The target is the bacterial serine/threonine phosphatase Stp.

Target sequence: MHLSQALTHRGTVREINEDAMLELPHIGIWVVADGMGGHAAGDVASQLVIDNIQQAVDGLSPELISVDILKLALQNSNTQLQQMSQTDFEGKVAGSTVVVLWLFQGDYHLLWVGDSRIYLLRQQKMTMITKDHSQVNDMVDEGLLAAEDAESHPLANVITRAVGVDSQLDIDYRTGKVVEGDTFLLCSDGLNKELSDTEIEATINSGNIIDSGLALLHASLVRNARDNVTCILVKNTQVTSGLSSKDISESNDDFDKTIPVFI

Starting nanobody (numbered sequentially, not by an antibody scheme): QVQLQESGGGLVQAGGSLRLSCAASGSTSSILSMGWYRQAPGKQRELVAAINSGGSTIYANSVKGRFTISRDNAANTVYLQMNSLKPEDTAVYYCNVLIYNSSGEIDDYWGQGTQVTVSS

This is the structural model for those sequences.
């Protein structure tokens, strides 16, 4: 079982928290969803995304879970939100970002829509391993904007994809190998609006995931977190997995470096 | 659901010491963090120190080595020992408690504030 610490806070300005999160450490799945829409439609949207993912994997053994099942859950969420726009929200849009981390048999699998993020911290170096679906990133990809100018651009906060907004949902996917000691951070943009990547990296490097999560939240509150703040820290404590006759190697297992997720 | 009772503020000369305390009562079984923020006139509120339920501590750089936060878990009480006080430490100090609510979200609770004044 992986160790994780999940924190969500309304922030100091917003009256409601439209972020949602899911921790399923026993099957290696974590999710952050950032809801959007008026009159609490975003709260409904983010929660629906979470509920559909949870329902899609509920009762499955880990070997039966797949990227396709997770993608289908997101596609169903997109369809349901569009239907609810007509029936429950009088044609107004209800949408949500999503980031999904799935750790299975030594691999990480990421699915995402929008500008919520997943970072990997490996050997004390943090790298963003998702790419925001934002207007500025589209402009950079098309050669219309230099990459170093993207964060300061007036349109930097405009997203180009969300669950529930368009009839076609393009879900980005990435996979890679997990190394013992890897730490993943899933977050909504309320965190990275207040803290730079350098500050986040330094905070995670300074302690275990429980202390680091608290420090990130305190730092956000101190800066008058104008948006909902959500983060999940995930520490990979699994040692060599998926051994086969082709891949047999001795690993040096050290399981004692992590603190339990819950108080 | 959580009530906070602060004490220990006051007027002190530079170089002196004060000890703040904050007792939490009510639904305290899910406390994640207890600590202190401060706000000087015309400035934004800042974290001074926090201690989590496992005993790990966070300090602002401006107070490291001079302030010590500690917690009595049985009494749900947090203490801030403030030594070598400077006029720059003059502020209203607020007790802060972070707690998991029944939905698994974080709620924050704040004390009424206690004035600390350090004269030069």
């Amino acid at each position: 079982m992986h160790l994780s610490q999940a924190l969500t806070h309304r922030g100091t300005v917003r009256e409601i928290n439209e972020d949602a999160m899911l921790e399923l450490p026993h099957i290696g799945i974590w999710v952050v969803a950032d809801g959007m829409g008026g009159h609490a439609a975003g709260d409904v949207a983010s929660q629906l995304v979470i509920d559909n993912i949870q329902q899609a994997v509920d009762g499955l053994s880990p070997e039966l879970i797949s990227v396709d099942i997770l993608k289908l859950a997101l596609q169903n969420s997109n369809t349901q939100l569009q239907q609810m726009s007509q029936t429950d929200f009088e044609g107004k849009v209800a949408g949500s970002t999503v980031v999904v981390l799935w750790l299975f048999q030594g691999d990480y699998h990421l699915l995402w829509v929008g500008d919520s993020r997943i970072y990997l911290l490996r050997q004390q170096k943090m790298t963003m391993i998702t790419k925001d679906h934002s207007q500025v990133n589209d402009m950079v990809d098309e050669g219309l904007l230099a990459a170093e100018d993207a964060e300061s651009h007036p349109l930097a906060n405009v997203i180009t994809r969300a669950v529930g907004v368009d009839s076609q949902l393009d879900i980005d996917y990435r996979t890679g190998k997990v190394v013992e000691g890897d730490t993943f951070l899933l977050c909504s943009d309320g965190l990275n609006k207040e803290l730079s990547d350098t500050e986040i990296e330094a905070t995670i490097n300074s302690g275990n995931i429980i202390d680091s999560g608290l420090a990130l939240l305190h730092a956000s509150l101190v800066r008058n977190a104008r948006d909902n703040v959500t983060c999940i820290l995930v520490k990979n404590t699994q040692v060599t997995s998926g051994l086969s006759s082709k891949d047999i190697s001795e690993s040096n297992d050290d399981f004692d470096k992590t603190i339990p997720v819950f108080i | 659901q959580v009530q906070l009772q602060e004490s220990g503020g006051g007027l002190v000369q530079a170089g002196g010491s004060l000890r703040l305390s904050c007792a939490a009562s009510g639904s305290t079984s899910s406390i994640l963090s207890m600590g202190w923020y401060r706000q000087a006139p015309g400035k934004q509120r800042e974290l001074v120190a926090a201690i989590n339920s496992g005993g790990s501590t966070i300090y602002a750089n401006s107070v490291k080595g001079r302030f010590t936060i500690s917690r009595d878990n049985a009494a749900n009480t947090v203490y801030l020992q403030m030594n070598s006080l400077k006029p720059e430490d003059t502020a209203v100090y607020y007790c802060n408690v972070l707690i998991y609510n029944s939905s698994g979200e974080i709620d924050d609770y704040w004390g009424q504030g206690t004035q600390v004044t350090v004269s030069s």

All structures and binding outcomes here are computational predictions, and none comes from an assay.

## Candidate 1: L32V and S33R

L32V and S33R are evaluated together in CDR1. Predicted verdict: a large loss. In the starting design, binder L32 and S33 both rest against L214 on a target helix, and S33 hydrogen-bonds to target H218. The candidate cannot be placed reliably on the target. Valine may fall short of L214, and arginine may be too long for the serine's space, but the two effects cannot be separated. The starting design remains the incumbent.

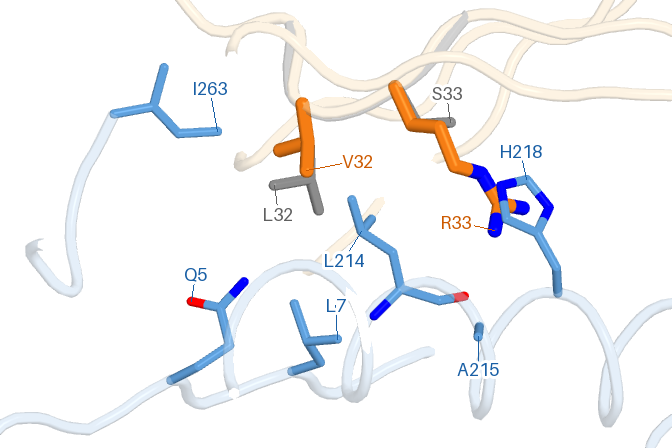
L32V and S33R overlaid on the earlier design's pose near target L214, A215 and H218, with old side chains gray, new ones orange and target residues blue. The close-ups each come from a single predicted structure, whose polar contacts are dashed; the description keeps to bonds found in a majority of the models.

## Candidate 2: I58L and Y59G

Predicted binding verdict for I58L and Y59G, in and around CDR2: greatly improved. Binder I58 touches only target A215, whereas L58 reaches L214, A215 and H218 on the helix, plus I259 and V261 in the target's C-terminal tail. Binder Y59 has no consistent partner, but G59 forms backbone hydrogen bonds with I259 and V261.

Other binder residues also engage the tail: E46 meets I263, L47 meets V261, and T57 hydrogen-bonds to T258. Recruiting this extra stretch of target probably explains the gain, although neither substitution can be credited alone. Both are carried forward in the new incumbent.

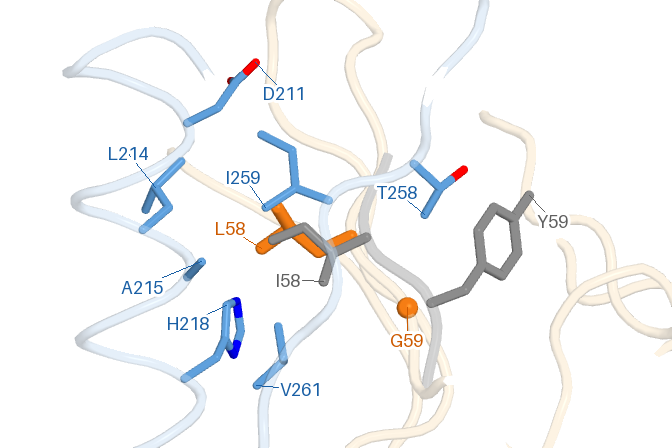
I58L and Y59G, with the old binder overlaid on the new pose, beside target L214, A215, H218, I259 and V261.

## Candidate 3: S33L

S33L likely makes the binder bind much more loosely than the incumbent. The CDR1 serine hydrogen-bonds to target H218, which a leucine side chain cannot do, and the model finds no dependable binding arrangement for the candidate. Together with the earlier arginine, this suggests that position 33 needs a small polar side chain. S33 stays.

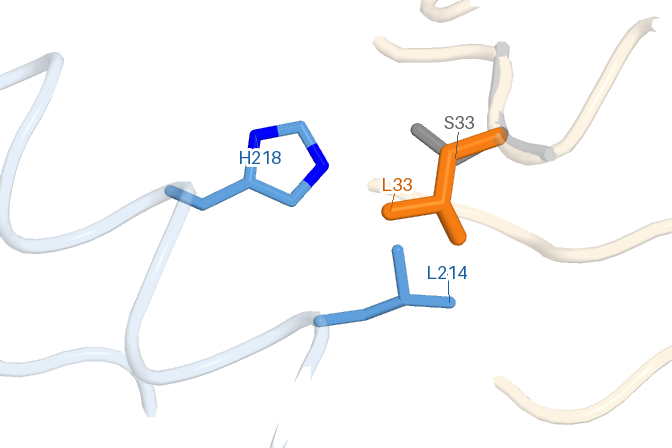
S33L overlaid on the earlier design's pose, near target L214 and H218.

## Candidate 4: I106V

The I106V variant is predicted to leave the binder better able to bind the target. Like isoleucine, the CDR3 valine nestles against target L7, H9 and L217 and pairs its backbone with T8. Both side chains are β-branched, which suits strand pairing, and valine is one carbon smaller. Elsewhere, binder A50 loses contact with target H218, and binder L58 with target V261. The contacts do not explain the gain. V106 joins the incumbent.

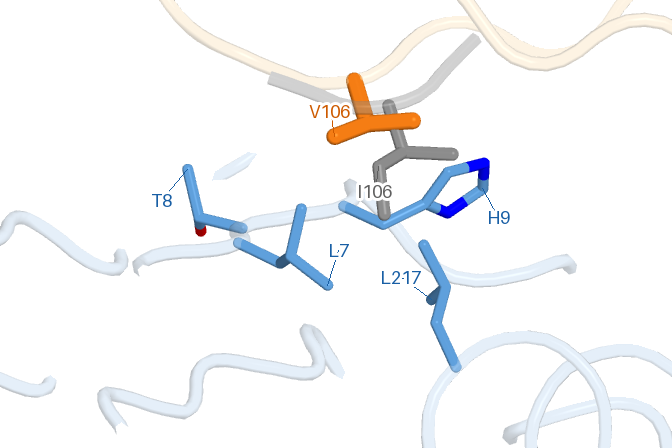
I106V beside target L7, T8, H9 and L217.

## Candidate 5: N52Y and Y100I

N52Y in CDR2 is evaluated with Y100I in CDR3. Predicted verdict: a large loss. Binder N52 hydrogen-bonds to target D211 and touches L214. Y52 lies against D211, L214 and A215 but lacks that bond. Binder Y100 hydrogen-bonds to target Q5 and the A6 backbone and touches L7, while I100 keeps none of these interactions.

The binder shifts on the target, its S56, N96 and D108 pick up contacts, and its L47 leaves target H218. The additions apparently do not repay the hydrogen bonds lost in the two loops. The incumbent stands.

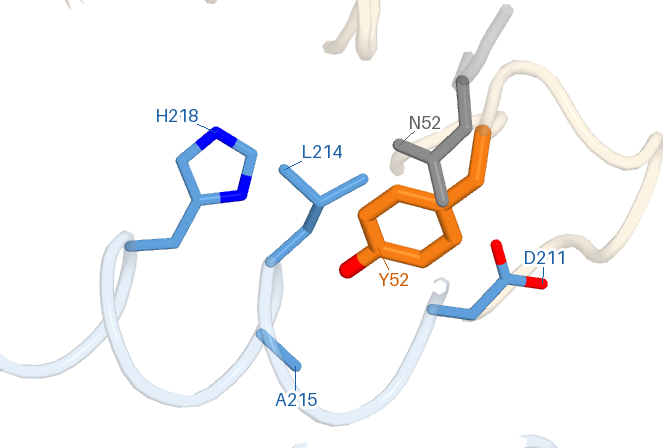
N52Y near target D211, L214, A215 and H218.

## Candidate 6: L98N and Y100I

Computed binding verdict for L98N and Y100I in CDR3: much worsened. Binder L98 offers a nonpolar surface to the ring of target H218, and asparagine is more polar and costlier to bury. Isoleucine again removes the hydroxyl that lets Y100 bond to the target's N-terminal strand. No trustworthy complex emerges, and either substitution could be responsible. Neither is kept.

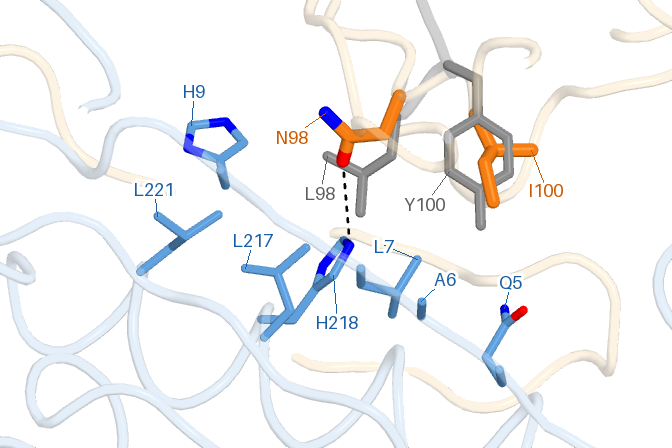
L98N and Y100I near target Q5, A6, L7, L217 and H218.

## Candidate 7: S56D and D108S

S56D with D108S is expected to make a far looser binder than the incumbent. In CDR2, S56 hydrogen-bonds to target D211, so an aspartate here would bring two negative charges together. In CDR3, D108 hydrogen-bonds to target H9, and serine has neither its reach nor its charge. The candidate's placement is too uncertain to show which matters more. Both substitutions are dropped.

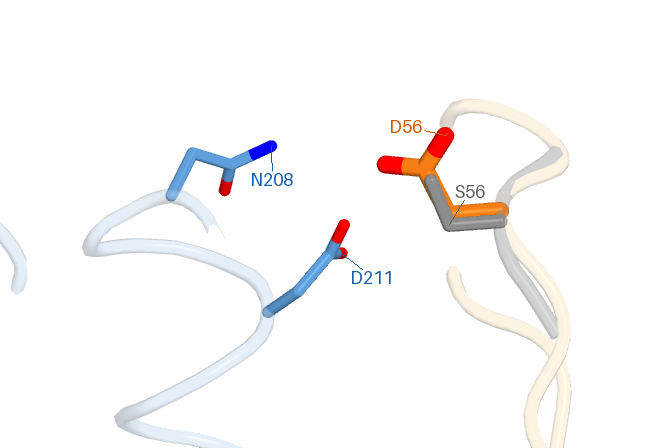
S56D overlaid on the earlier design's pose, near target N208 and D211.

## Candidate 8: L98W and Y100W

The L98W and Y100W variant is predicted to leave the binder far less able to bind the target. Binder L98 sits against target H218, and binder Y100 against Q5, A6 and L7. With two tryptophans, the model settles on no reliable complex. The large rings may crowd this part of CDR3, and tryptophan lacks the tyrosine hydroxyl. The incumbent is unchanged.

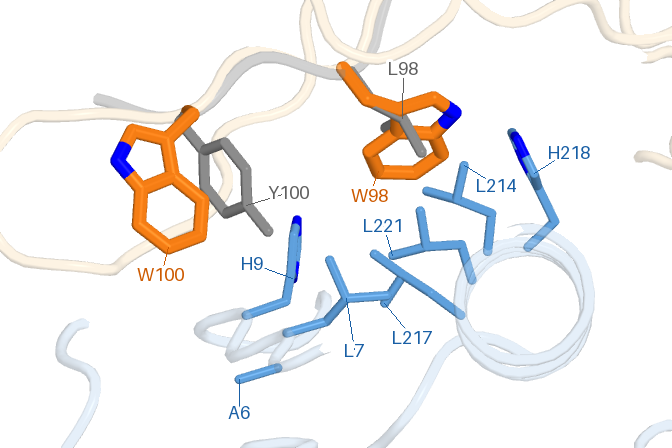
L98W and Y100W overlaid on the earlier design's pose, near target A6, L7, L217, H218 and L221.

## Candidate 9: L98F and Y100N

L98F is evaluated with Y100N. Predicted verdict: a loss. Binder F98 extends the leucine's contact with target H218 to L217 and L221, a nonpolar patch that seems able to accommodate a phenyl ring. Binder N100, however, loses the tyrosine's contacts with target Q5, A6 and L7. Asparagine can hydrogen-bond but is probably too short to do so here. That loss may outweigh the wider contact at 98, though F98 is never tested alone. Neither is retained.

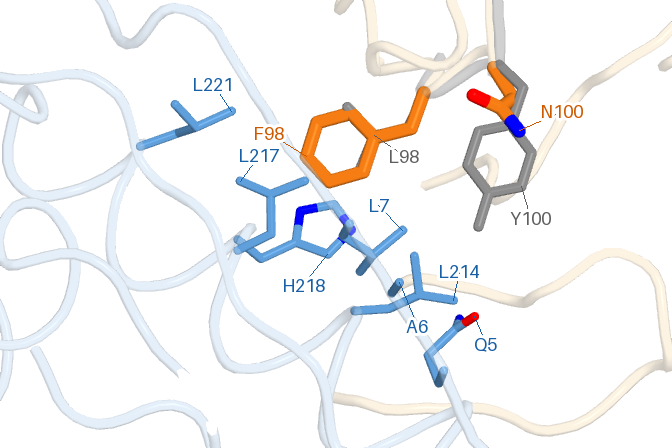
L98F and Y100N near target Q5, A6, L7, L217, H218 and L221.

## Candidate 10: E105N and V106W

Modelled binding verdict for E105N and V106W in CDR3: much worsened. Binder E105 lies against target T8 and N17, while V106 fits among L7, H9 and L217 and pairs with the T8 backbone. The candidate yields no convincing arrangement on the target. Tryptophan may be too large to let the backbones meet, and the shorter, uncharged asparagine may also contribute. E105 and V106 stay.

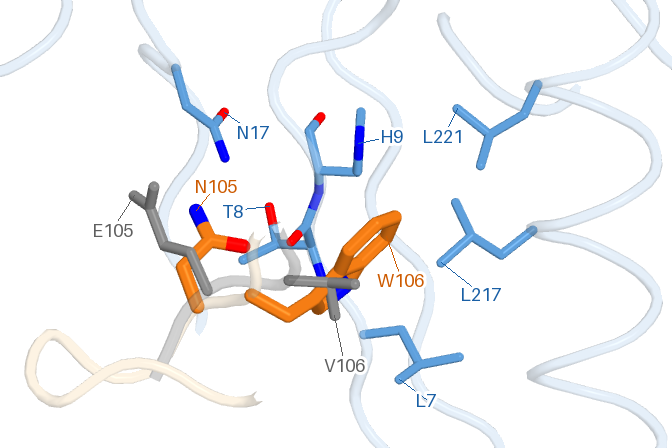
E105N and V106W overlaid on the earlier design's pose, near target L7, T8, H9, N17 and L217.

## Candidate 11: N96F

N96F likely makes the binder a looser one than the incumbent. N96, at the base of CDR3, only grazes target H218, while phenylalanine makes fuller contact. The contacts alone do not account for the loss, although the ring may crowd a histidine already surrounded by binder residues. N96 stays.

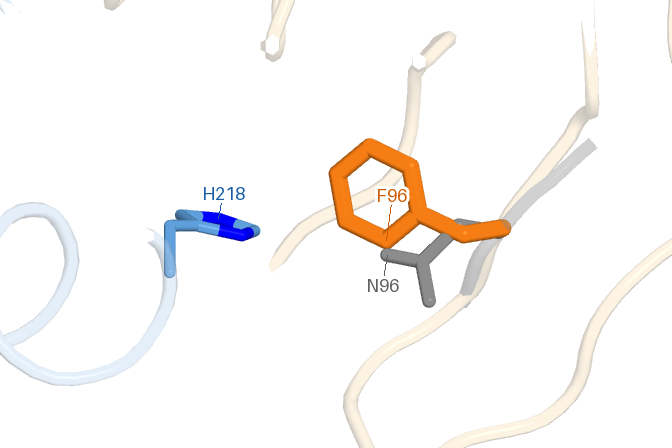
N96F beside target H218.

## Candidate 12: T57F

The T57F variant is expected to leave the binder less able to bind the target. In the incumbent's model for this comparison, CDR2 residue T57 touches target I263 and pairs with its backbone. The tail's alignment varies between models, so this particular partner is uncertain. F57 has no lasting contact with the target, which suggests that the ring disturbs the way the tail lies along CDR2. It is not kept.

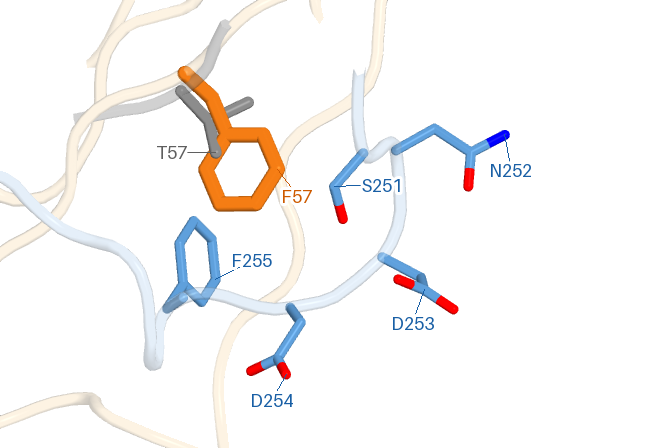
T57F, with the old binder overlaid on the new pose, near target S251 to F255.

## Candidate 13: D108T

D108T is evaluated alone in CDR3. Predicted verdict: a large loss. Threonine preserves the hydrogen bond to target H9, and binder L58 and L98 even gain contacts with target H218 and L217, respectively. The contacts therefore do not explain the result. The aspartate's charge or shape may matter beyond the bond itself, which would also fit the earlier candidate containing D108S. D108 stays.

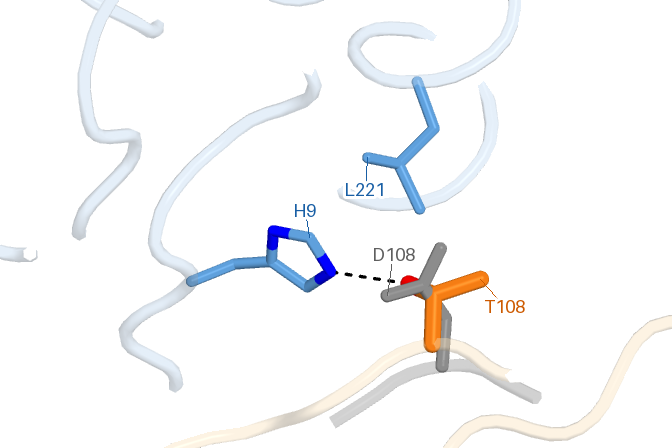
D108T near target H9 and L221.

## Candidate 14: T57Y and L58F

Predicted binding verdict for T57Y and L58F in CDR2: worsened. Binder Y57 touches target T258 but loses the threonine's backbone pairing with I263. Binder L58 contacts target A215 and F262 in this comparison, while F58 spreads over L214, A215, H218, P260 and V261. Binder A50 also regains target H218. As with T57F, an aromatic residue at 57 coincides with lost backbone pairing, which may cost more than the added contacts supply. The incumbent holds.

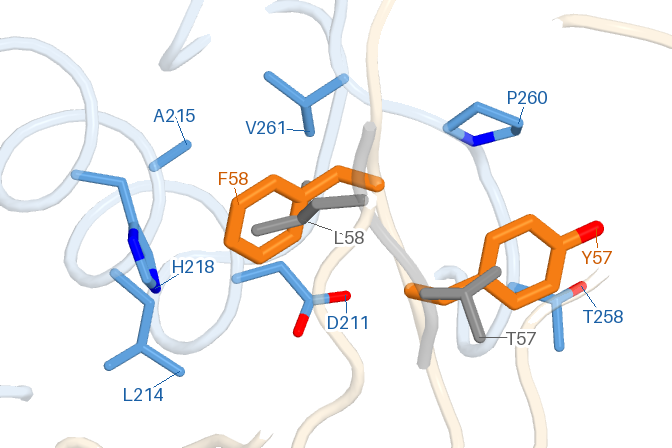
T57Y and L58F near target L214, A215, H218, T258, P260 and V261.

## Candidate 15: N52T and S56G

N52T with S56G likely makes the binder a tighter one than the incumbent. Binder T52 keeps the asparagine's hydrogen bond to target D211 and its contact with L214, and also sits snugly against D211. Binder G56 gives up the serine's bond to D211 and only brushes that residue. In CDR3, L98 gains contact with target L217.

A single well-placed donor thus seems sufficient for D211, and glycine may ease the CDR2 turn, but the contributions are not separated. Both substitutions enter the incumbent.

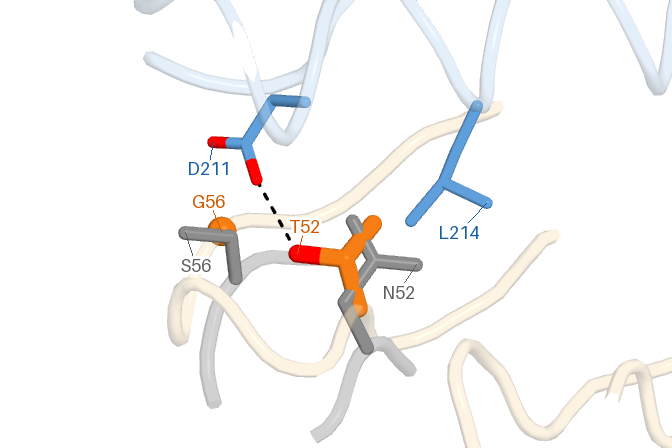
N52T and S56G beside target D211 and L214.

## Candidate 16: T57Q and G59V

The T57Q and G59V variant is predicted to leave the binder about as able to bind the target. Binder T57 here hydrogen-bonds to target T258 and pairs with the I259 backbone, whereas Q57 pairs with the K257 and I259 backbones. Binder V59 keeps the glycine's backbone bond to I259, loses the one to V261 and touches T258. Binder L58 loses target L214. Backbone pairing survives in altered form, which may explain the even result and shows that glycine is not essential for it. The incumbent is retained.

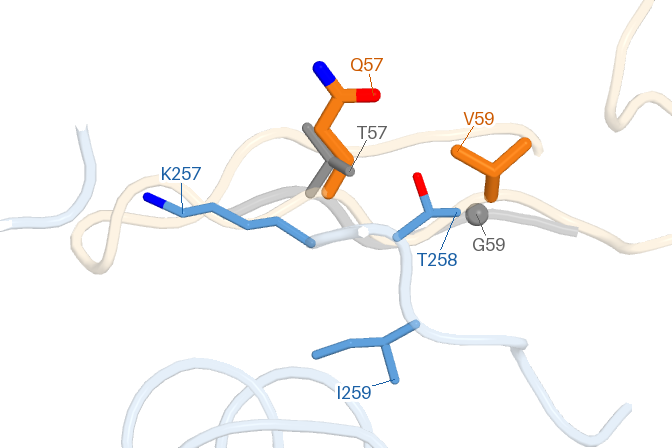
T57Q and G59V beside target K257, T258 and I259.

## Final design

The best design is candidate 15, which carries N52T, S56G, I58L, Y59G and I106V. It is predicted to bind far better than the starting nanobody, and its interface is modelled with confidence.

Final sequence: QVQLQESGGGLVQAGGSLRLSCAASGSTSSILSMGWYRQAPGKQRELVAAITSGGGTLGANSVKGRFTISRDNAANTVYLQMNSLKPEDTAVYYCNVLIYNSSGEVDDYWGQGTQVTVSS

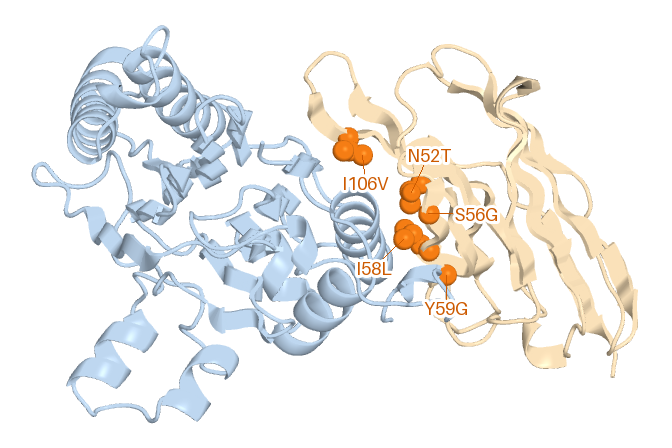
The whole final complex, with the target pale blue, the binder pale orange and side chains that differ from the start as orange spheres.

## What the target wants

The predictions favor a binder that engages three parts of the target.

On the helix spanning D211 to V222, they favor small polar side chains within a nonpolar surround. Binder S33 and Y37 hydrogen-bond to target H218, and binder T52 to target D211. Binder leucines 32, 47, 58 and 98 cover the neighboring surface.

On the N-terminal strand, they favor tyrosine at binder position 100 for target Q5 and A6, a compact β-branched residue at 106 for pairing with T8, and aspartate at 108 for H9. Every candidate that replaces Y100 fares worse, although each also carries a second substitution.

At the C-terminal tail, they favor backbone pairing through binder positions 57 and 59, with L58 bridging tail and helix. The largest predicted gain accompanies this contact, though its exact alignment is uncertain.

The predictions disfavor large side chains at binder position 33, aromatic rings at 57, phenylalanine at 96 and threonine at 108. Evidence from paired substitutions also cautions against tyrosine at 52, an acid at 56 and tryptophan at 98, 100 or 106. Across these candidates, extra contact from a bigger side chain does not by itself bring better predicted binding.